Engineer: How should a binder cover a mostly helical site where greasy leucine, isoleucine and methionine side chains sit among amides and charges? The target is a DUF86 domain-containing protein from Pseudomonadota, and the binder is a 72-residue minibinder.

Target sequence: MLTGALLGLMEQLALNIITLTEESSEREFFDSRITRAQTLMMLGNLAKSAANLPPAACERLPQIDWAAWHAVRIALAKPDAHPLQIWVAIKELTPMTLHHLYDYRRTQPQLFSMVM

Starting binder: SKNTRTFRKYFILLQSVIAENNAKGPTGKLAKVVKAASELLDEAIKIFGSKTPKEQEAINDALEEAIEIVAQ

This is the structural model for those sequences.
């Protein structure tokens, strides 16, 4: 799998999640059938993209919380059991990850065009 | 603006439910319904910025309805 493509996908998914949720309270989000379903799908795909990165690639981006993304993937197997953990991932982990991805793109652009 | 923020949200949502429907293969929505929703997306992105606030609200209302139809 191409490292640069996976990082770019994570970046796009994070941006979309933020756009869908930036004006919602936790209650409004979980009460919205369609927005909730699509956002959770995107969050799952983001976590899967993170999991598909080689360990060597993850080590080059140490400011990203890879362990937290692993935990998100587990929590999404039973999303109704983990509403607070999922909401924290949407409102805190996702924007933080996007911030670091933008910073890495600016400071180490070769990572986003890397074929590994 | 509020209309622009709503548009960005509904654009992403409609695009997402269309993609999910297409991934379903033969059990997805009728091709005609999905094609109409895709054409609405393509047209909306071209014209939204040049429309009045009332016209922008109408576009967003159409996007919301398309989201509901495709997501059923």
């Amino acid at each position: 799998m191409l490292t640069g493509a996976l990082l770019g996908l994570m970046e796009q998914l994070a941006l979309n999640i933020i756009t869908l949720t930036e004006e919602s309270s936790e209650r409004e989000f979980f009460d919205s059938r369609i927005t909730r379903a699509q956002t959770l799908m995107m969050l799952g795909n983001l976590a899967k993209s993170a999991a598909n990165l080689p360990p060597a690639a993850c080590e080059r981006l140490p400011q990203i919380d890879w362990a937290a993304w692993h935990a998100v993937r587990i929590a999404l197997a039973k999303p109704d059991a983990h509403p607070l953990q999922i909401w924290v991932a949407i409102k805190e982990l996702t924007p933080m990850t996007l911030h670091h991805l933008y910073d890495y793109r600016r400071t180490q652009p070769q990572l986003f065009s890397m074929v590994m | 603006s509020k209309n622009t923020r709503t548009f960005r949200k509904y654009f992403i949502l409609l695009q997402s439910v269309i993609a999910e429907n297409n991934a379903k293969g033969p059990t997805g929505k009728l091709a005609k319904v999905v094609k109409a929703a895709s054409e609405l997306l393509d047209e909306a992105i071209k014209i939204f910025g040049s429309k009045t606030p009332k016209e922008q609200e109408a576009i967003n209302d159409a996007l919301e309805e398309a989201i509901e139809i495709v997501a059923q």

Analyst: It has to bury the nonpolar surface while leaving polar groups with partners or water. All structures and outcomes here are computed, not measured.

On binder helix 1, R5 forms a salt bridge with target E23, K9 rests on L20, I12 covers N16, T19 and L20, and L13 spans L20 and Q38. Binder S16 and E20 hydrogen-bond to target Q38, with V17 alongside. On helix 3, I67, E68 and A71 meet target I34, and E68 also pairs with target R33.

Engineer: Call the best design so far the parent. What do the replacements R5H and E20H do together?

Analyst: Predicted binding is reduced. H5 contacts target E22 and hydrogen-bonds to E23, but the salt bridge is gone. H20 lies against target M41 and gives up the hydrogen bond to Q38. New contacts elsewhere, including a salt bridge from binder K9 to target E23, apparently do not compensate.

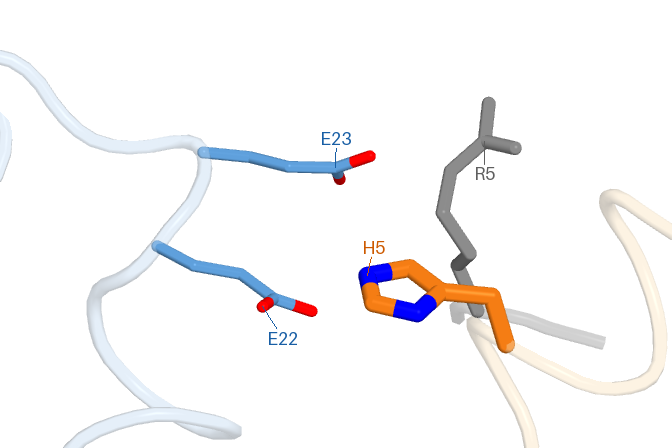
R5H near target E22 and E23, with the old side chain gray, the new one orange and target residues blue. The close-ups each come from a single predicted structure, whose polar contacts are dashed; the text goes by what most predictions agree on, which may be fewer bonds.

Engineer: What about S16N with G25K?

Analyst: The pair ranks far lower. N16 still hydrogen-bonds to target Q38 but loses serine's close packing against it. Binder position 25 lies in a loop and has no lasting target contact with either residue. The contacts point toward position 16, though this trial cannot separate the replacements.

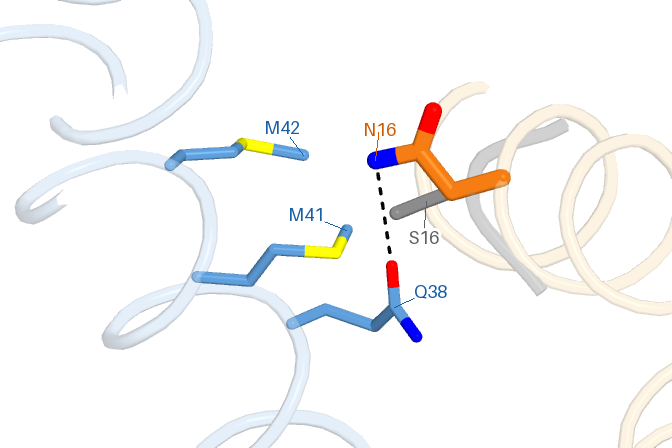
S16N with target Q38, M41 and M42.

Engineer: And A62K, on helix 3?

Analyst: This variant is expected to be a stronger binder, and it becomes the parent. Neither alanine nor lysine holds a steady contact with the target, so the contacts do not explain the gain.

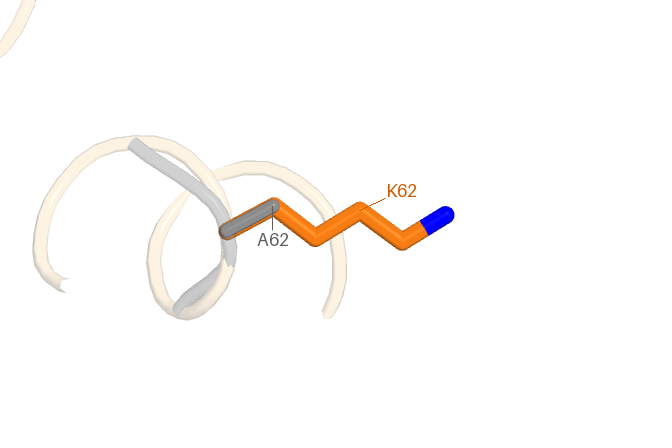
A62K, with no target residue near enough to be drawn.

Engineer: With K62 carried forward, how does S16F fare?

Analyst: It is strongly disfavored by the calculation. The parent's serine fits against target Q38 and hydrogen-bonds to it, whereas the variant cannot be placed reliably on the target. Phenylalanine has no hydroxyl to offer, and its ring is probably too large for this spot.

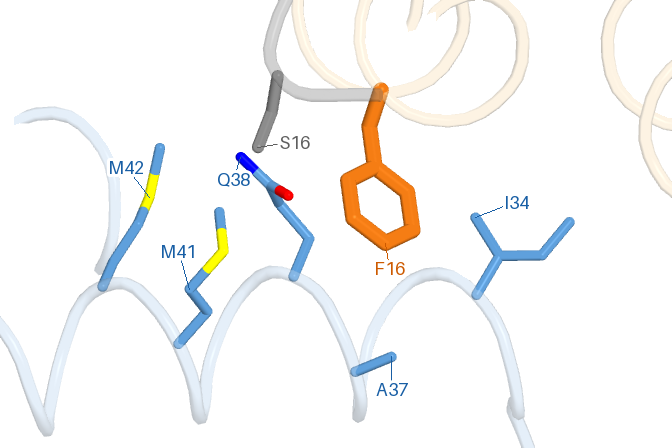
S16F among target I34, A37, Q38, M41 and M42.

Engineer: What happens with R8M and E20Y, both on helix 1?

Analyst: The predicted effect is large and negative. Position 8 only grazes target T19, before and after. In the parent, E20 hydrogen-bonds to target Q38 and leans on M41, while tyrosine merely brushes both. Losing those interactions is a plausible cause, but removing the arginine may matter too.

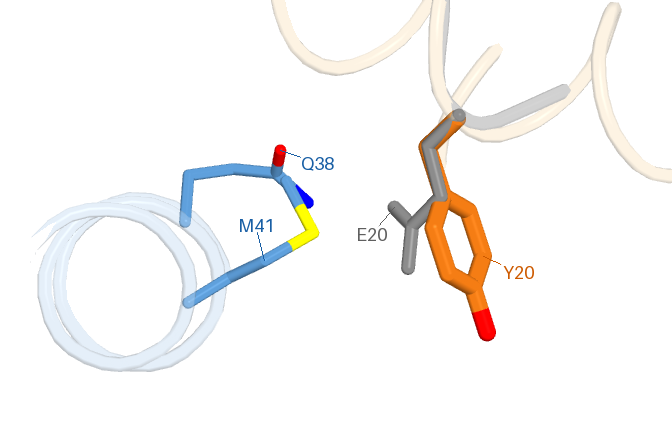
E20Y beside target Q38 and M41.

Engineer: How about A71I, near the end of helix 3?

Analyst: It ranks lower than the parent. Alanine sits snugly on target I34, while isoleucine makes only glancing contact with I34 and Q38. More hydrocarbon next to a nonpolar residue helps only if the shapes match, and the branched side chain seems to fit less well.

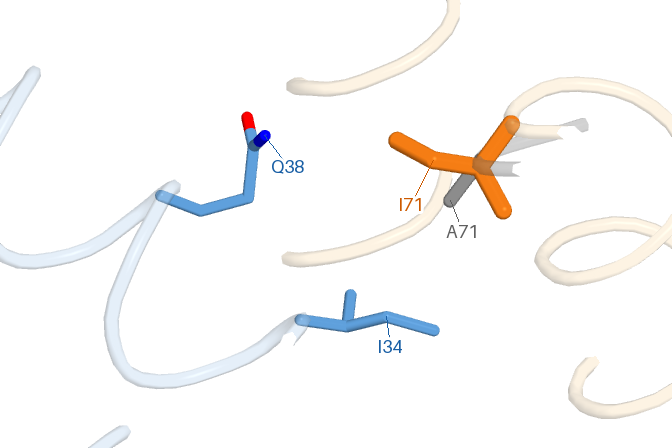
A71I next to target I34 and Q38.

Engineer: What does S16G do?

Analyst: The variant is expected to be a weaker binder. Glycine loses the hydrogen bond and most of the contact with target Q38. Binder E20 also leaves target M41, although I12 picks up M42. The serine side chain appears to do useful work, and glycine may also make the helix less stable.

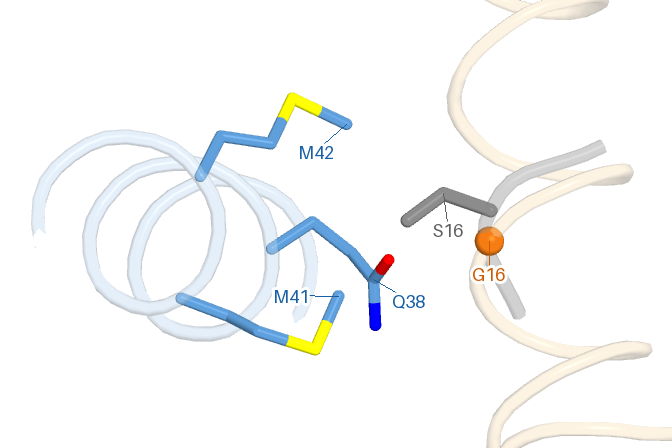
S16G shown with target Q38, M41 and M42.

Engineer: And L13E, in the middle of helix 1?

Analyst: Predicted binding is sharply reduced. Leucine lies across target L20 and Q38, and with glutamate no dependable bound arrangement emerges. A likely reason is the cost of stripping water from a carboxylate to set it against a nonpolar side chain.

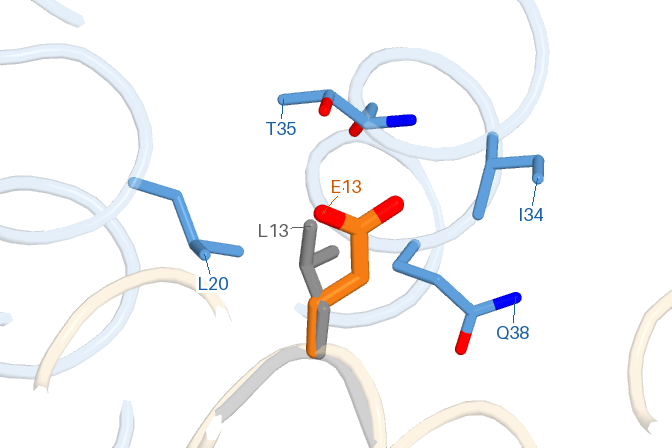
L13E laid onto the parent's pose, with target L20, I34, T35 and Q38.

Engineer: What comes of I12S, one residue earlier?

Analyst: That replacement ranks far below the parent. Isoleucine covers target N16, T19 and L20, and serine scarcely reaches any of them. Binder L13 gains contact with target I34, but a small polar residue at 12 presumably leaves too much of the patch uncovered.

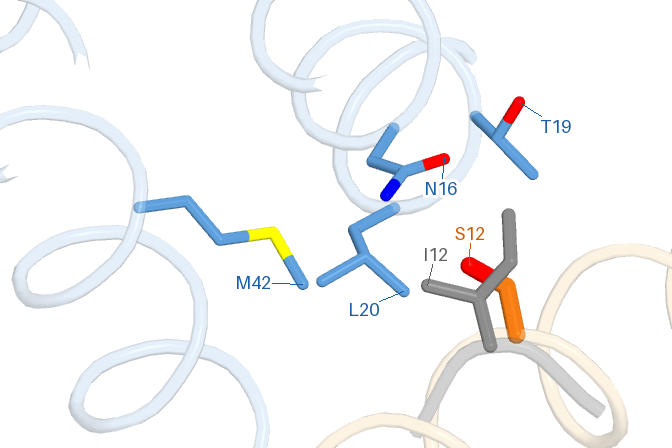
I12S facing target N16, T19, L20 and M42.

Engineer: How does S16N behave on its own?

Analyst: It is heavily disfavored by the calculation. This time asparagine only skims target Q38 and M42, without serine's hydrogen bond. So S16N is enough for a large predicted loss without G25K. Being polar does not suffice here, and the length and geometry of the side chain probably count.

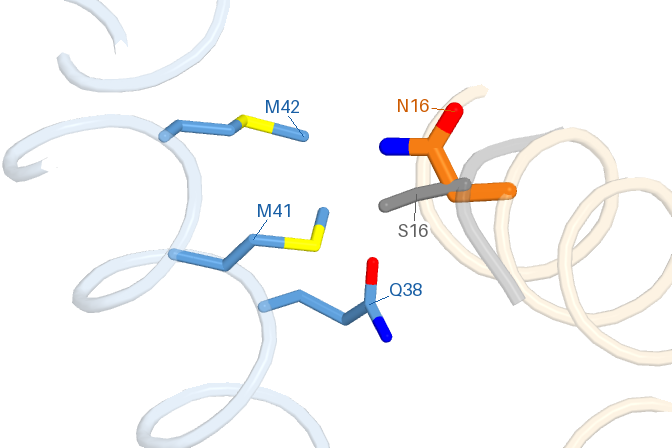
S16N alongside target Q38, M41 and M42.

Engineer: What about a trial combining R5E and L13I?

Analyst: The combination is expected to be a much weaker binder. E5 puts a negative charge near target E23, where arginine offers a salt bridge. I13 keeps leucine's contact with target L20 but loses Q38, perhaps because it branches closer to the backbone. Repulsion and altered shape could both contribute.

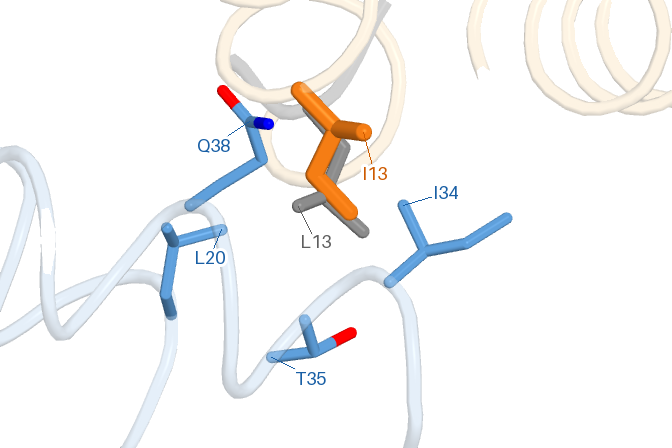
L13I with target L20, I34, T35 and Q38.

Engineer: And I12W together with E68M?

Analyst: The predicted effect is strongly negative. In the parent, I12 nestles against target N16, T19 and L20, while E68 has only a faint contact with I34. The variant has no trustworthy placement, so its contacts cannot be read. Crowding by tryptophan is a reasonable guess, but the trial isolates neither replacement.

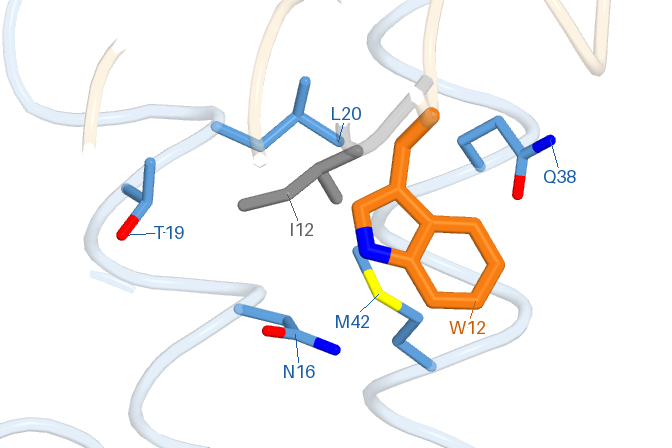
I12W amid target N16, T19, L20, Q38 and M42.

Engineer: What does I12M give?

Analyst: It ranks much lower. Methionine meets the same target residues as isoleucine, N16, T19 and L20, and binder L13 adds target I34, so the contacts leave the drop unexplained. One possibility is that a long, flexible chain fits less precisely than a compact, branched one.

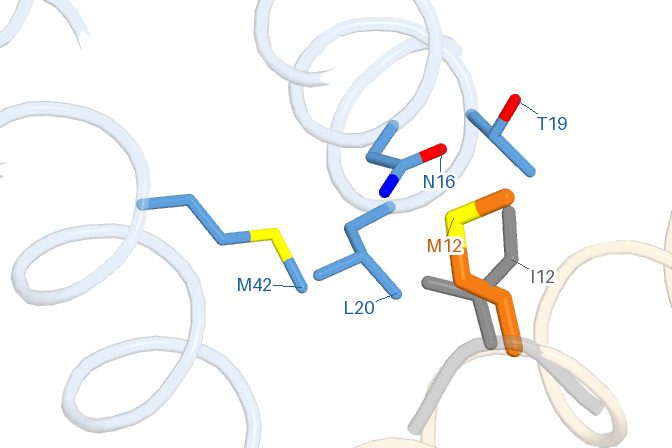
I12M against target N16, T19, L20 and M42.

Engineer: How do K9W and E20N fare as a pair?

Analyst: Predicted binding is greatly reduced. W9 keeps lysine's contact with target L20, hydrogen-bonds to its backbone and reaches T35, while binder R8 settles onto target T19. N20 stays on target M41 but loses the hydrogen bond to Q38. That loss may outweigh the additions, or tryptophan may carry its own cost. Extra contacts alone do not ensure a better prediction.

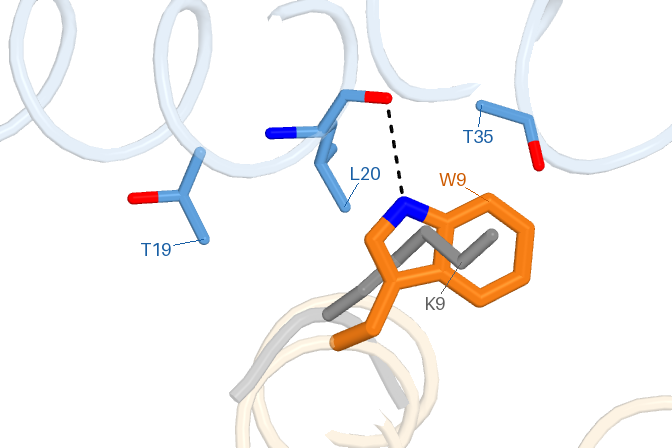
K9W near target T19, L20 and T35.

Engineer: What happens with K2Q and I12V?

Analyst: The pair is favored by the calculation and joins K62 in the new parent. Q2 hydrogen-bonds to target E23, whereas K2 has no stable target contact. Valine is one carbon smaller than isoleucine yet still covers target N16, T19 and L20, and binder L13 gains I34. That I34 contact also appears in lower-ranked variants, so it is unlikely to be the whole explanation. The new hydrogen bond, the compact valine or both may be responsible.

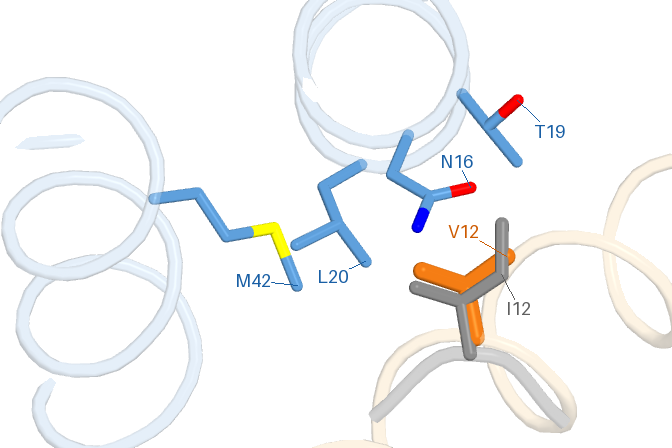
I12V with target N16, T19, L20 and M42.

Engineer: From that parent, what do L13H and E68G do?

Analyst: They rank far lower. The parent's L13 contacts target L20, I34 and Q38, while E68 only brushes R33 and I34. No reliable complex is predicted for the variant. A polar ring is probably a poor substitute for leucine here, though glycine could also loosen helix 3.

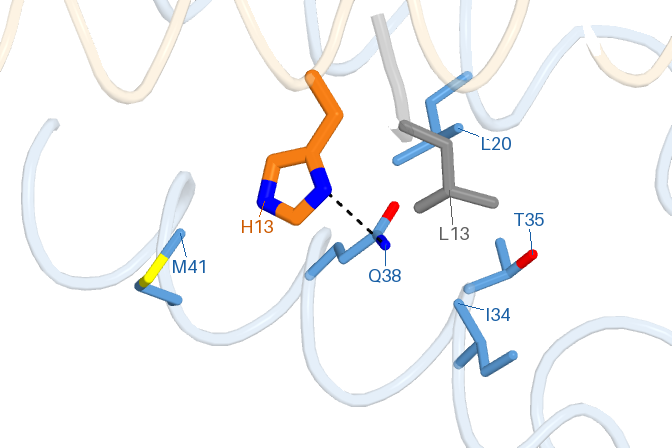
L13H among target L20, I34, T35, Q38 and M41.

Engineer: And S16L?

Analyst: This variant is expected to be a far weaker binder. Leucine lies against target Q38 and M42 but cannot make serine's hydrogen bond, and binder V12 loses contact with target T19. The added bulk may shift helix 1 enough to disturb packing a turn away.

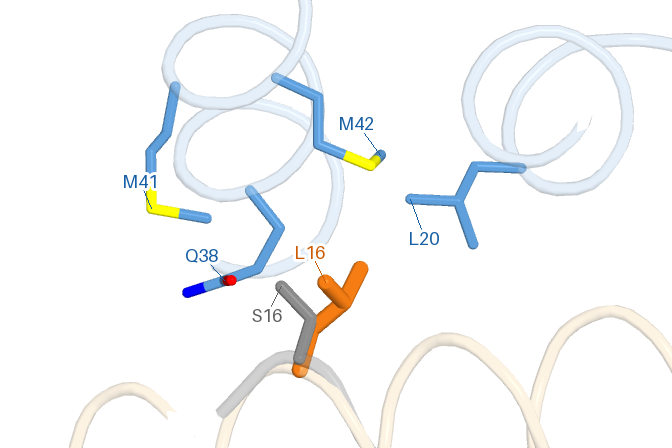
S16L beside target L20, Q38, M41 and M42.

Engineer: Which design ranks highest overall?

Analyst: The one carrying K2Q, I12V and A62K. It ranks far higher than the start, and its interface is predicted with confidence.

Final binder: SQNTRTFRKYFVLLQSVIAENNAKGPTGKLAKVVKAASELLDEAIKIFGSKTPKEQEAINDKLEEAIEIVAQ

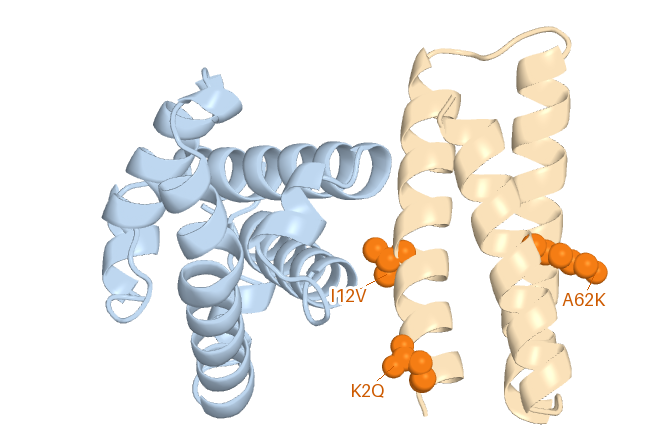
The whole final complex, with the target pale blue, the binder pale orange and side chains that differ from the start as orange spheres.

Engineer: So what does this target want from a binder?

Analyst: The predictions favor a close-fitting face on helix 1. Position 12 suits a compact, branched hydrophobic residue, valine or isoleucine, over target N16, T19 and L20. Position 13 suits leucine, spanning target L20, I34 and Q38. At 16, serine ranks above glycine, asparagine, leucine and phenylalanine, apparently because it combines small size with a hydrogen bond to Q38.

Around that core, the favored design offers E20 to target Q38, and R5 and Q2 to target E23, though the evidence for these comes from paired replacements. It retains K9 on target L20 and V17 on Q38. On helix 3, I67 and a small A71 cover target I34, and K62 is favored without an evident contact.

The predictions argue against bulk at binder positions 16 and 71, a long or small polar side chain at 12, a carboxylate at 13 and, less certainly, a negative charge facing target E23.